The target is a bacterial plasmid stabilization protein.

Target sequence: MDFRVELSEQAQRDIAGIYDWLESRQAGDAGEHWFIALRTAIASLANLPSRCHLAPENADSPVELRQLLYGRTPHIYRILFAIESDTVQVLHIRHGRRRRIEQHIQP

Starting binder sequence: EEFSEEELDELEEKYKDEPLVLIVVKLLRRLYKRANRRKRRLLVKAFKRFLRYYRRGESFIAFNSWFDFFLRFFQ

Co-folded model of the target and the binder:
Amino acid sequence: MDFRVELSEQAQRDIAGIYDWLESRQAGDAGEHWFIALRTAIASLANLPSRCHLAPENADSPVELRQLLYGRTPHIYRILFAIESDTVQVLHIRHGRRRRIEQHIQP
Amino acid sequence: EEFSEEELDELEEKYKDEPLVLIVVKLLRRLYKRANRRKRRLLVKAFKRFLRYYRRGESFIAFNSWFDFFLRFFQ
Repeated sequence: MDFRVELSEQAQRDIAGIYDWLESRQAGDAGEHWFIALRTAIASLANLPSRCHLAPENADSPVELRQLLYGRTPHIYRILFAIESDTVQVLHIRHGRRRRIEQHIQP
Repeated sequence: EEFSEEELDELEEKYKDEPLVLIVVKLLRRLYKRANRRKRRLLVKAFKRFLRYYRRGESFIAFNSWFDFFLRFFQ
């Protein structure tokens, strides 16, 4: 069964924030590879999204949150998502060192 | 057909509050700078396709279509 994948407004803001951070550090080719890895990881959630483990944030969430890791050390990121019917809702994209959802710090 | 620097500036201002579109405009500008005339025409078509999906509310399909083009023609 293939799931429809949707990006929340917050996930879109997270992507933009990471892009701006990478550009401010003149990442160049590494930035491009990061976006390619991001797109591939999100697309993979169309198949068997329940294979992904529960996210640590699940303990504080009203809905079941799962995570998928993507990228390469030292730039490992977590895609936080929920499965609702036939849709994967991508809710957040966070740097791997963050253990909780916070309002201030970006990757 | 093609984008001038002024048109790219206008696109960035127009979409400054649409994070996903703004990223694509910035990537478009980078790739356009390095592209020959043929690739520039392809970039314009790819950007217009991205906007069509985006305006329909298909944000991931739009994002994915842009990077499918990138992988095919700039990798």

All structures and binding effects described here are computed predictions, and none has been measured.

The first variant carries the binder substitution F67M, and its predicted affinity is higher than that of the starting design. In the binder's fourth helix, F67 lies against target F35 and R39. Methionine keeps both contacts and also reaches target I36, probably because its flexible chain follows the surface better than a rigid ring. This variant becomes the current lead.

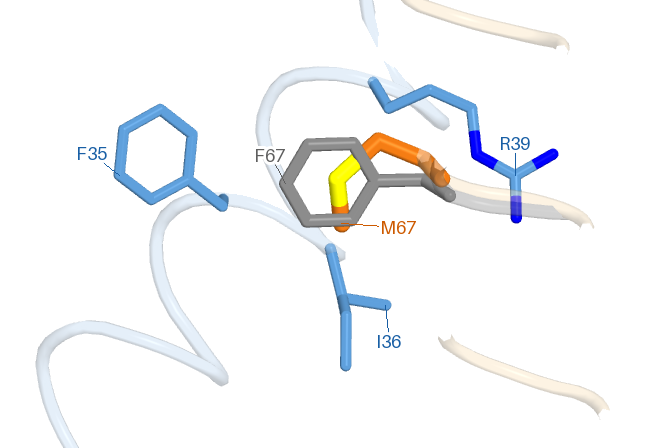
F67M beside target F35, I36 and R39, with the old side chain in gray, the new one in orange and target residues in blue. Dashes in these pictures mark polar contacts in a single prediction; only those that persist from model to model count as bonds in the text.

Combining M67L with F70I weakens predicted binding. In the current lead, M67 contacts target F35, I36 and R39, while binder F70, a helical turn away, covers target E32 and I36. The variant cannot be placed reliably on the target, and this pair alone does not show which substitution is responsible. Neither is kept.

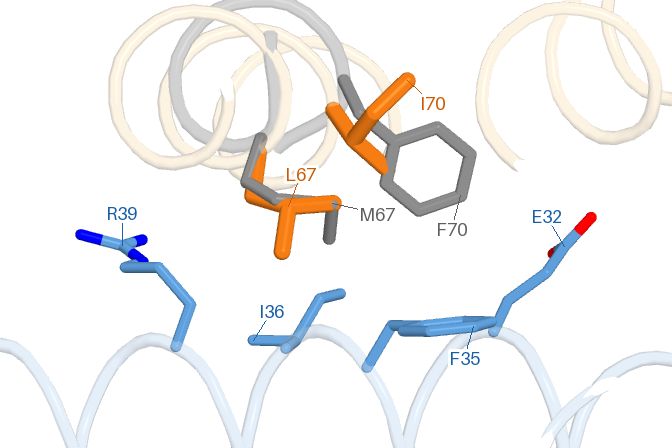
M67L and F70I with target E32, F35, I36 and R39.

L20Y, in the binder's second helix, has a negative predicted effect. The leucine rests against target Q12, and no dependable model of the complex emerges with tyrosine. A larger ring with a polar tip may fit this spot poorly, and leucine stays.

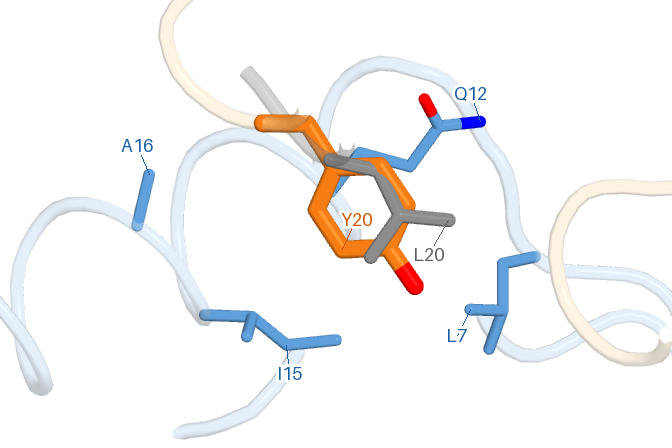
L20Y with target L7, Q12, I15 and A16.

With F60I, predicted affinity is much lower. From the fourth helix, binder F60 reaches target strand residues V5 and L7 as well as helix residues R39, I42 and A43. The variant's binding geometry is uncertain, but the smaller, branched isoleucine probably cannot span this largely nonpolar patch. The current lead keeps F60.

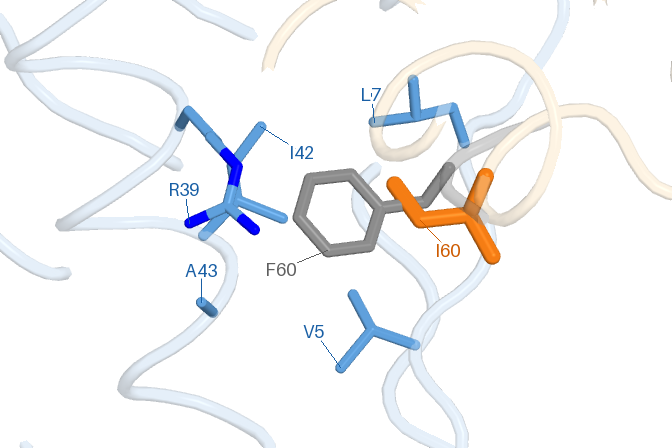
F60I with target V5, L7, R39, I42 and A43.

M67L on its own gives weaker predicted binding. Methionine's contacts with target F35, I36 and R39 give way to an arrangement too uncertain to interpret. Since both residues are hydrophobic and similar in size, shape is the likely difference, with the branched leucine less able to adapt. Methionine is retained.

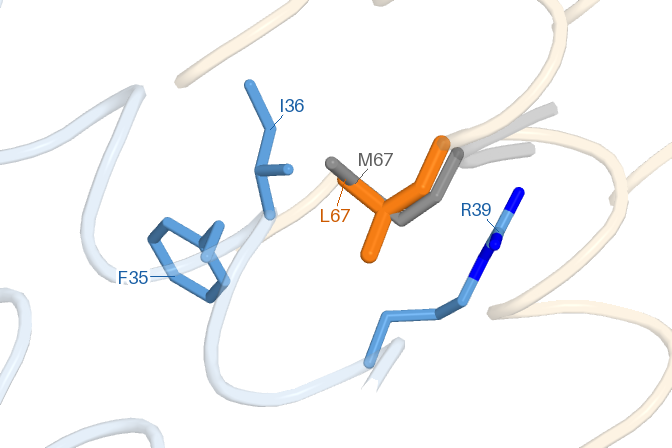
M67L with target F35, I36 and R39.

Together, P19F and S59L have a strongly negative predicted effect. Binder P19, in the second helix, contacts target Q12 and R13, while binder S59, in the fourth, only grazes target L7 and Q12. Both replacements add bulk, so crowding is plausible, but the variant yields no trustworthy complex in which to locate it. The pair is set aside.

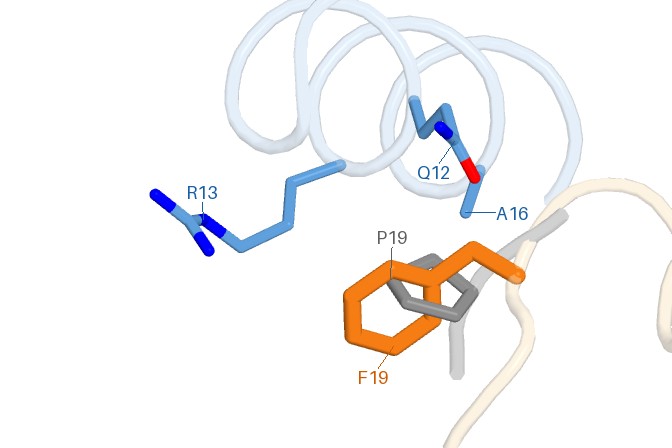
P19F with target Q12, R13 and A16.

L71E makes predicted binding much stronger. Leucine at this fourth-helix position touches target I36. Glutamate preserves that contact and adds a salt bridge to target R39, which already pairs with binder D68. Elsewhere, binder N64 gains a backbone hydrogen bond to target R39, and binder R30 settles against target E32 while losing its salt bridge to target E23. The likely advantage is that glutamate serves two neighbors, offering methylene groups to the isoleucine and a negative charge to the arginine. This variant is now the current lead.

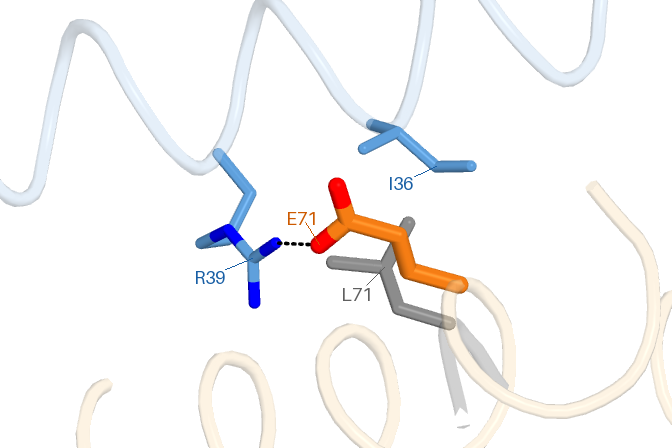
L71E with target I36 and R39.

Predicted affinity is essentially unchanged by R30M. In the second helix, binder R30 lies against target G28 and E32, forming a hydrogen bond to the backbone of the first and a salt bridge with the second. Methionine retains only the packing against E32. The polar interactions may add little net benefit, as is common where water competes for them. The current lead keeps arginine.

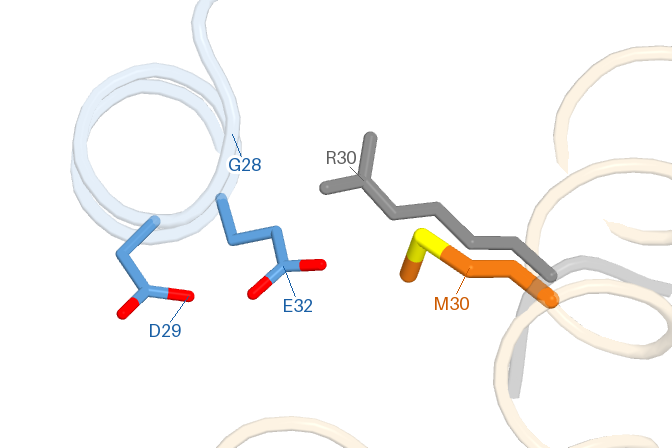
R30M with target G28, D29 and E32.

The predicted effect of D68E is neutral. Either acid forms a salt bridge from the fourth helix to target R39, although the variant loses the backbone hydrogen bond between binder N64 and that arginine. The site appears to tolerate an extra methylene when the charge is preserved. Aspartate remains in place.

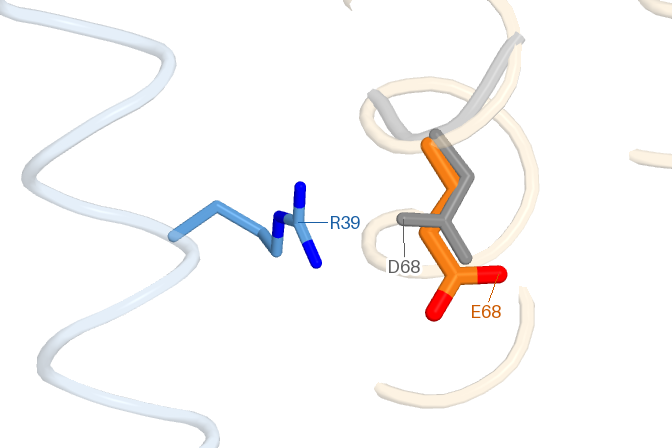
D68E with target R39.

P19W lowers predicted affinity. Proline contacts target R13 in the current lead, whereas tryptophan spreads across target Q12, R13 and A16. However, the salt bridge between binder K26 and target D20 disappears. The large ring may shift the second helix, so that added local contact comes at a cost farther along. The substitution is not carried forward.

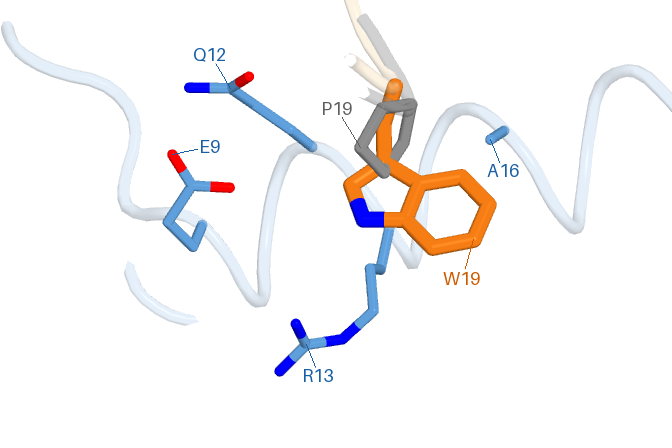
P19W with target E9, Q12, R13 and A16.

Predicted binding is weaker with E71Y. Tyrosine still meets target I36 but cannot form the salt bridge to target R39, and the backbone hydrogen bond from binder N64 is lost too. Leucine, tyrosine and glutamate all reach I36, which points to charge as the reason glutamate is preferred. It stays in the current lead.

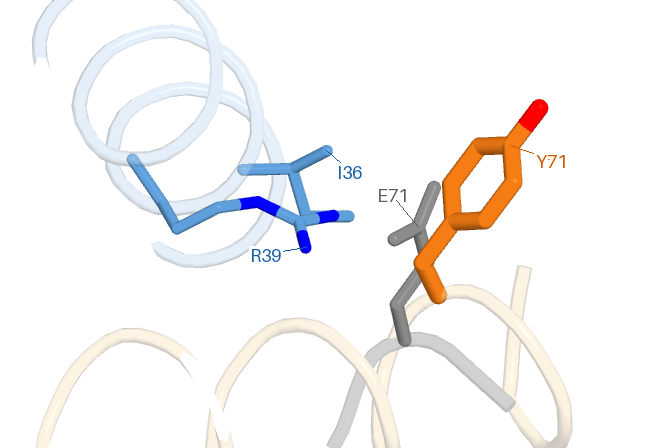
E71Y with target I36 and R39.

For N64K, in the fourth helix, the predicted effect is positive. Lysine gives up asparagine's hydrogen bonds to target R39 but still lies along that residue and extends to target A43. Binder S59 also gains a hydrogen bond to the backbone of target L7, and binder F63 meets target L38. Charge would argue against lysine beside arginine, so the benefit may come from its long hydrocarbon stem or a small resettling of the helix. The variant becomes the current lead.

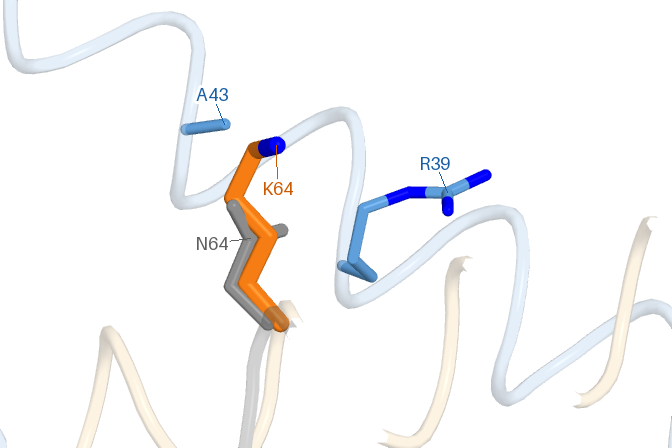
N64K with target R39 and A43.

S59L alone gives far lower predicted affinity. Serine's hydrogen bond to the backbone of target L7 is lost, and leucine makes only marginal contact with target Q12. Either the missing bond or the added bulk could be responsible. The result suggests that S59L contributed to the earlier loss alongside P19F, and serine is retained.

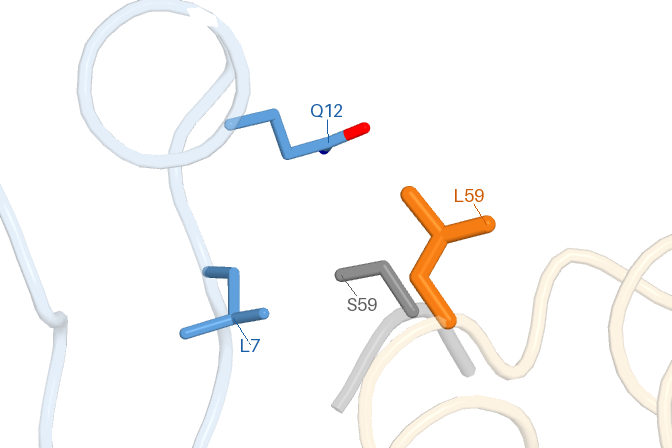
S59L with target L7 and Q12.

R30N leaves predicted binding about the same. The salt bridge to target E32 goes, and the shorter asparagine only brushes target Y19 and E23. Meanwhile, the binder's terminal Q75 gains a hydrogen bond to target E32 and contact with target I36, which may compensate. The current lead is unchanged, though its arginine again appears replaceable.

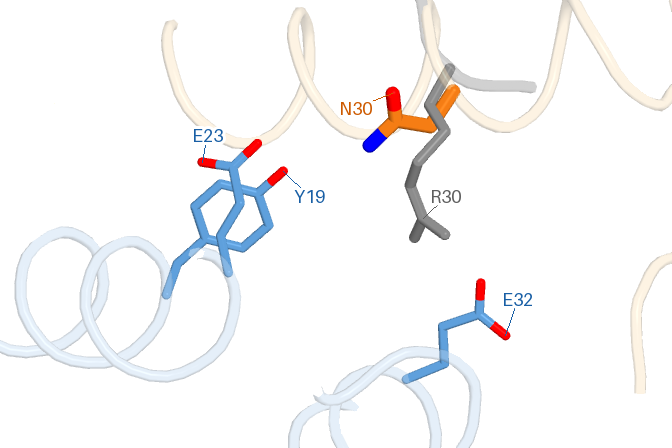
R30N with target Y19, E23 and E32.

With L20H, predicted binding is much weaker. Leucine contacts target Q12, whereas the histidine variant has no reliably modelled position on the target. Taken with the tyrosine result, this suggests that the site suits an aliphatic side chain better than a ring bearing polar atoms. Leucine is kept.

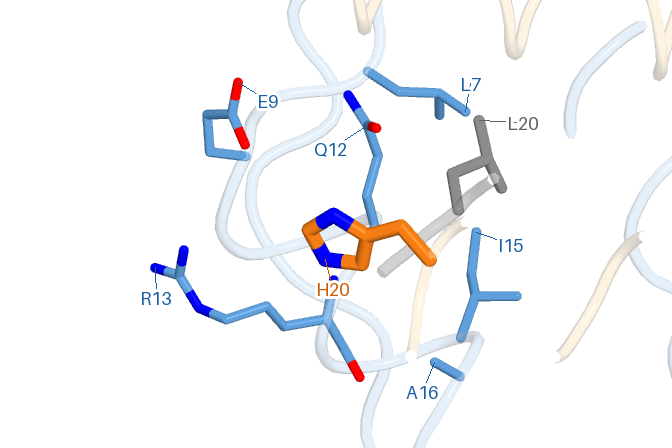
L20H with target L7, E9, Q12, R13, I15 and A16.

D68G has a large negative predicted effect. Glycine removes the salt bridge to target R39 and leaves almost no contact there. It also tends to destabilize helices, so the loss may reflect both the missing charge and a less stable fourth helix. The current lead retains aspartate.

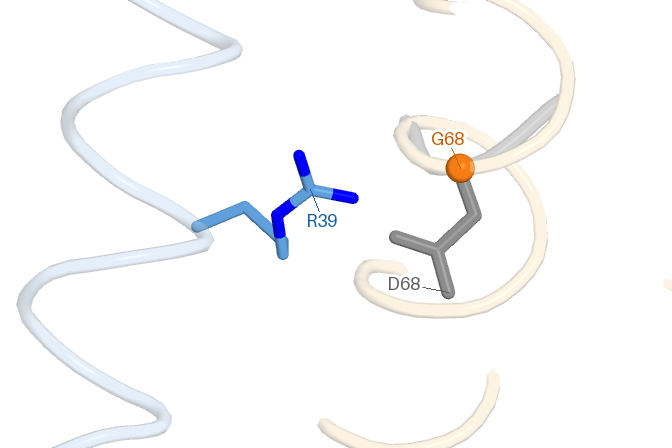
D68G with target R39.

When I23F and F70V are made together, predicted affinity is higher. In the current lead's second helix, I23 contacts target A16 and Y19, and phenylalanine extends that reach to target I15 and F35. At binder position 70, valine gives up the ring's contact with target E32 and only skims target I36. Binder L20, R30 and F60 gain contacts with target I15, G28 and E6 respectively, while binder F63 loses target L38. Fuller hydrophobic packing at position 23 is a plausible explanation, but neither substitution is tested alone. Both pass into the current lead.

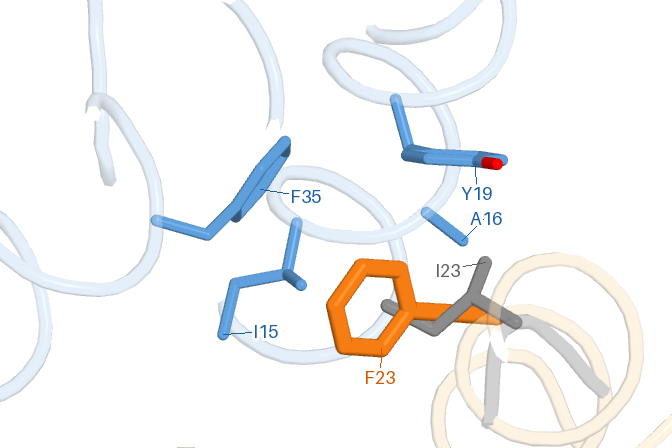
I23F with target I15, A16, Y19 and F35.

Pairing R30Y with E71R weakens predicted binding. Tyrosine trades the salt bridge to target E32 for packing against it and a hydrogen bond to target D29, while still touching target G28. Arginine at position 71 keeps contact with target I36 but replaces attraction to target R39 with a like charge, and binder K64 now lies close to that charge as well. Repulsion is the likelier cause, given the earlier tolerance at position 30, although the two effects are not separated. Neither substitution is kept.

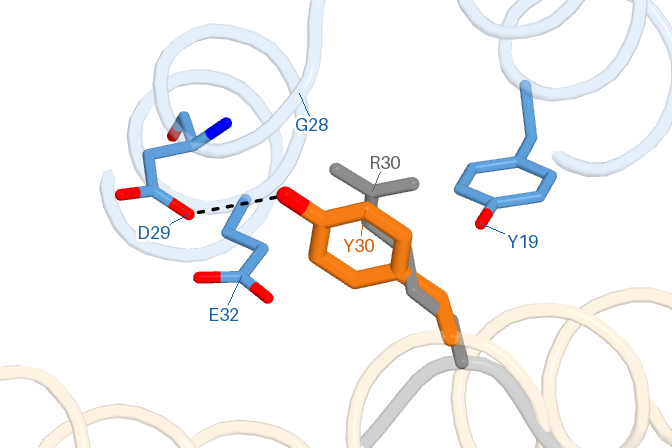
R30Y with target Y19, G28, D29 and E32.

S59A makes no appreciable difference to predicted affinity. Alanine loses the hydrogen bond to the backbone of target L7 and has only faint contact with target L7 and Q12. Elsewhere, binder L27 and F74 meet target E32 and binder V70 meets target I36, while binder Q75 loses a hydrogen bond to target H33 and its contact with I36. Because alanine is tolerated and leucine is not, small size appears to matter more here than the hydrogen bond. The current lead stands.

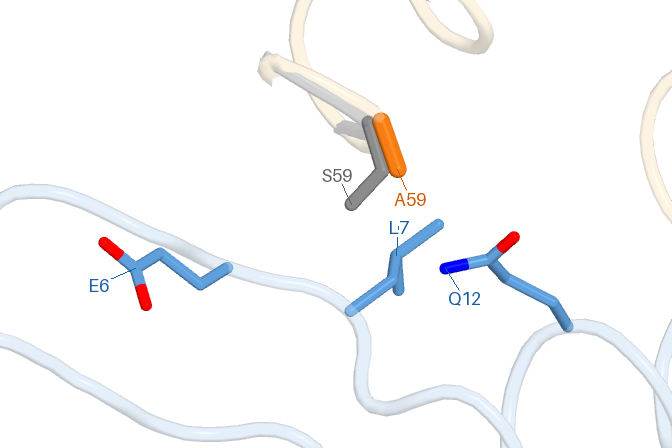
S59A with target E6, L7 and Q12.

The best design overall carries I23F, N64K, F67M, F70V and L71E. Its interface is modelled with confidence, and its predicted binding is much stronger than that of the starting design.

Final binder sequence: EEFSEEELDELEEKYKDEPLVLFVVKLLRRLYKRANRRKRRLLVKAFKRFLRYYRRGESFIAFKSWMDFVERFFQ

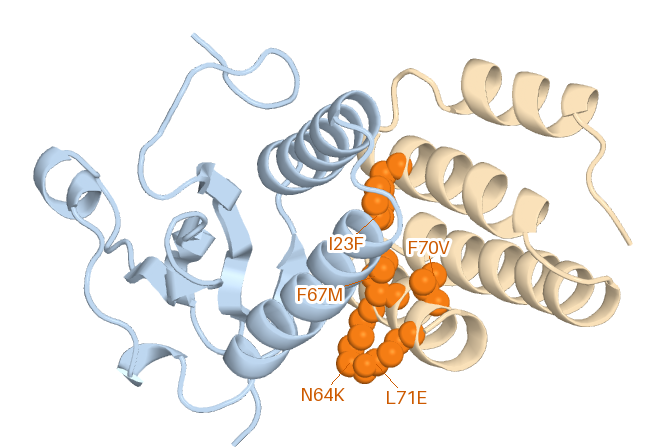
The whole final complex, with the target in pale blue, the binder in pale orange and the side chains that differ from the start as orange spheres.

The predictions favor a binder that presents two helices, combining well-fitted nonpolar side chains with acids around target R39. On the fourth helix, they favor phenylalanine at position 60 against target V5, L7, I42 and A43, and flexible methionine at 67 against target F35, I36 and R39. That arginine is best met by either acid at binder position 68 and glutamate at 71, with lysine preferred to asparagine at 64. Position 59, beside target L7, calls for a small residue such as serine or alanine.

On the second helix, the predictions favor leucine at position 20 against target Q12 and I15. They also favor phenylalanine at 23 against target I15, A16, Y19 and F35, at least when paired with valine at 70. Binder K26 and R34 form modelled salt bridges to target acids but are not varied, while position 30 accepts arginine, methionine or asparagine. The changes to avoid for predicted affinity are bulky residues at binder positions 19 and 59, polar rings at 20, isoleucine at 60, leucine at 67, and loss of the negative charge at 68 or 71.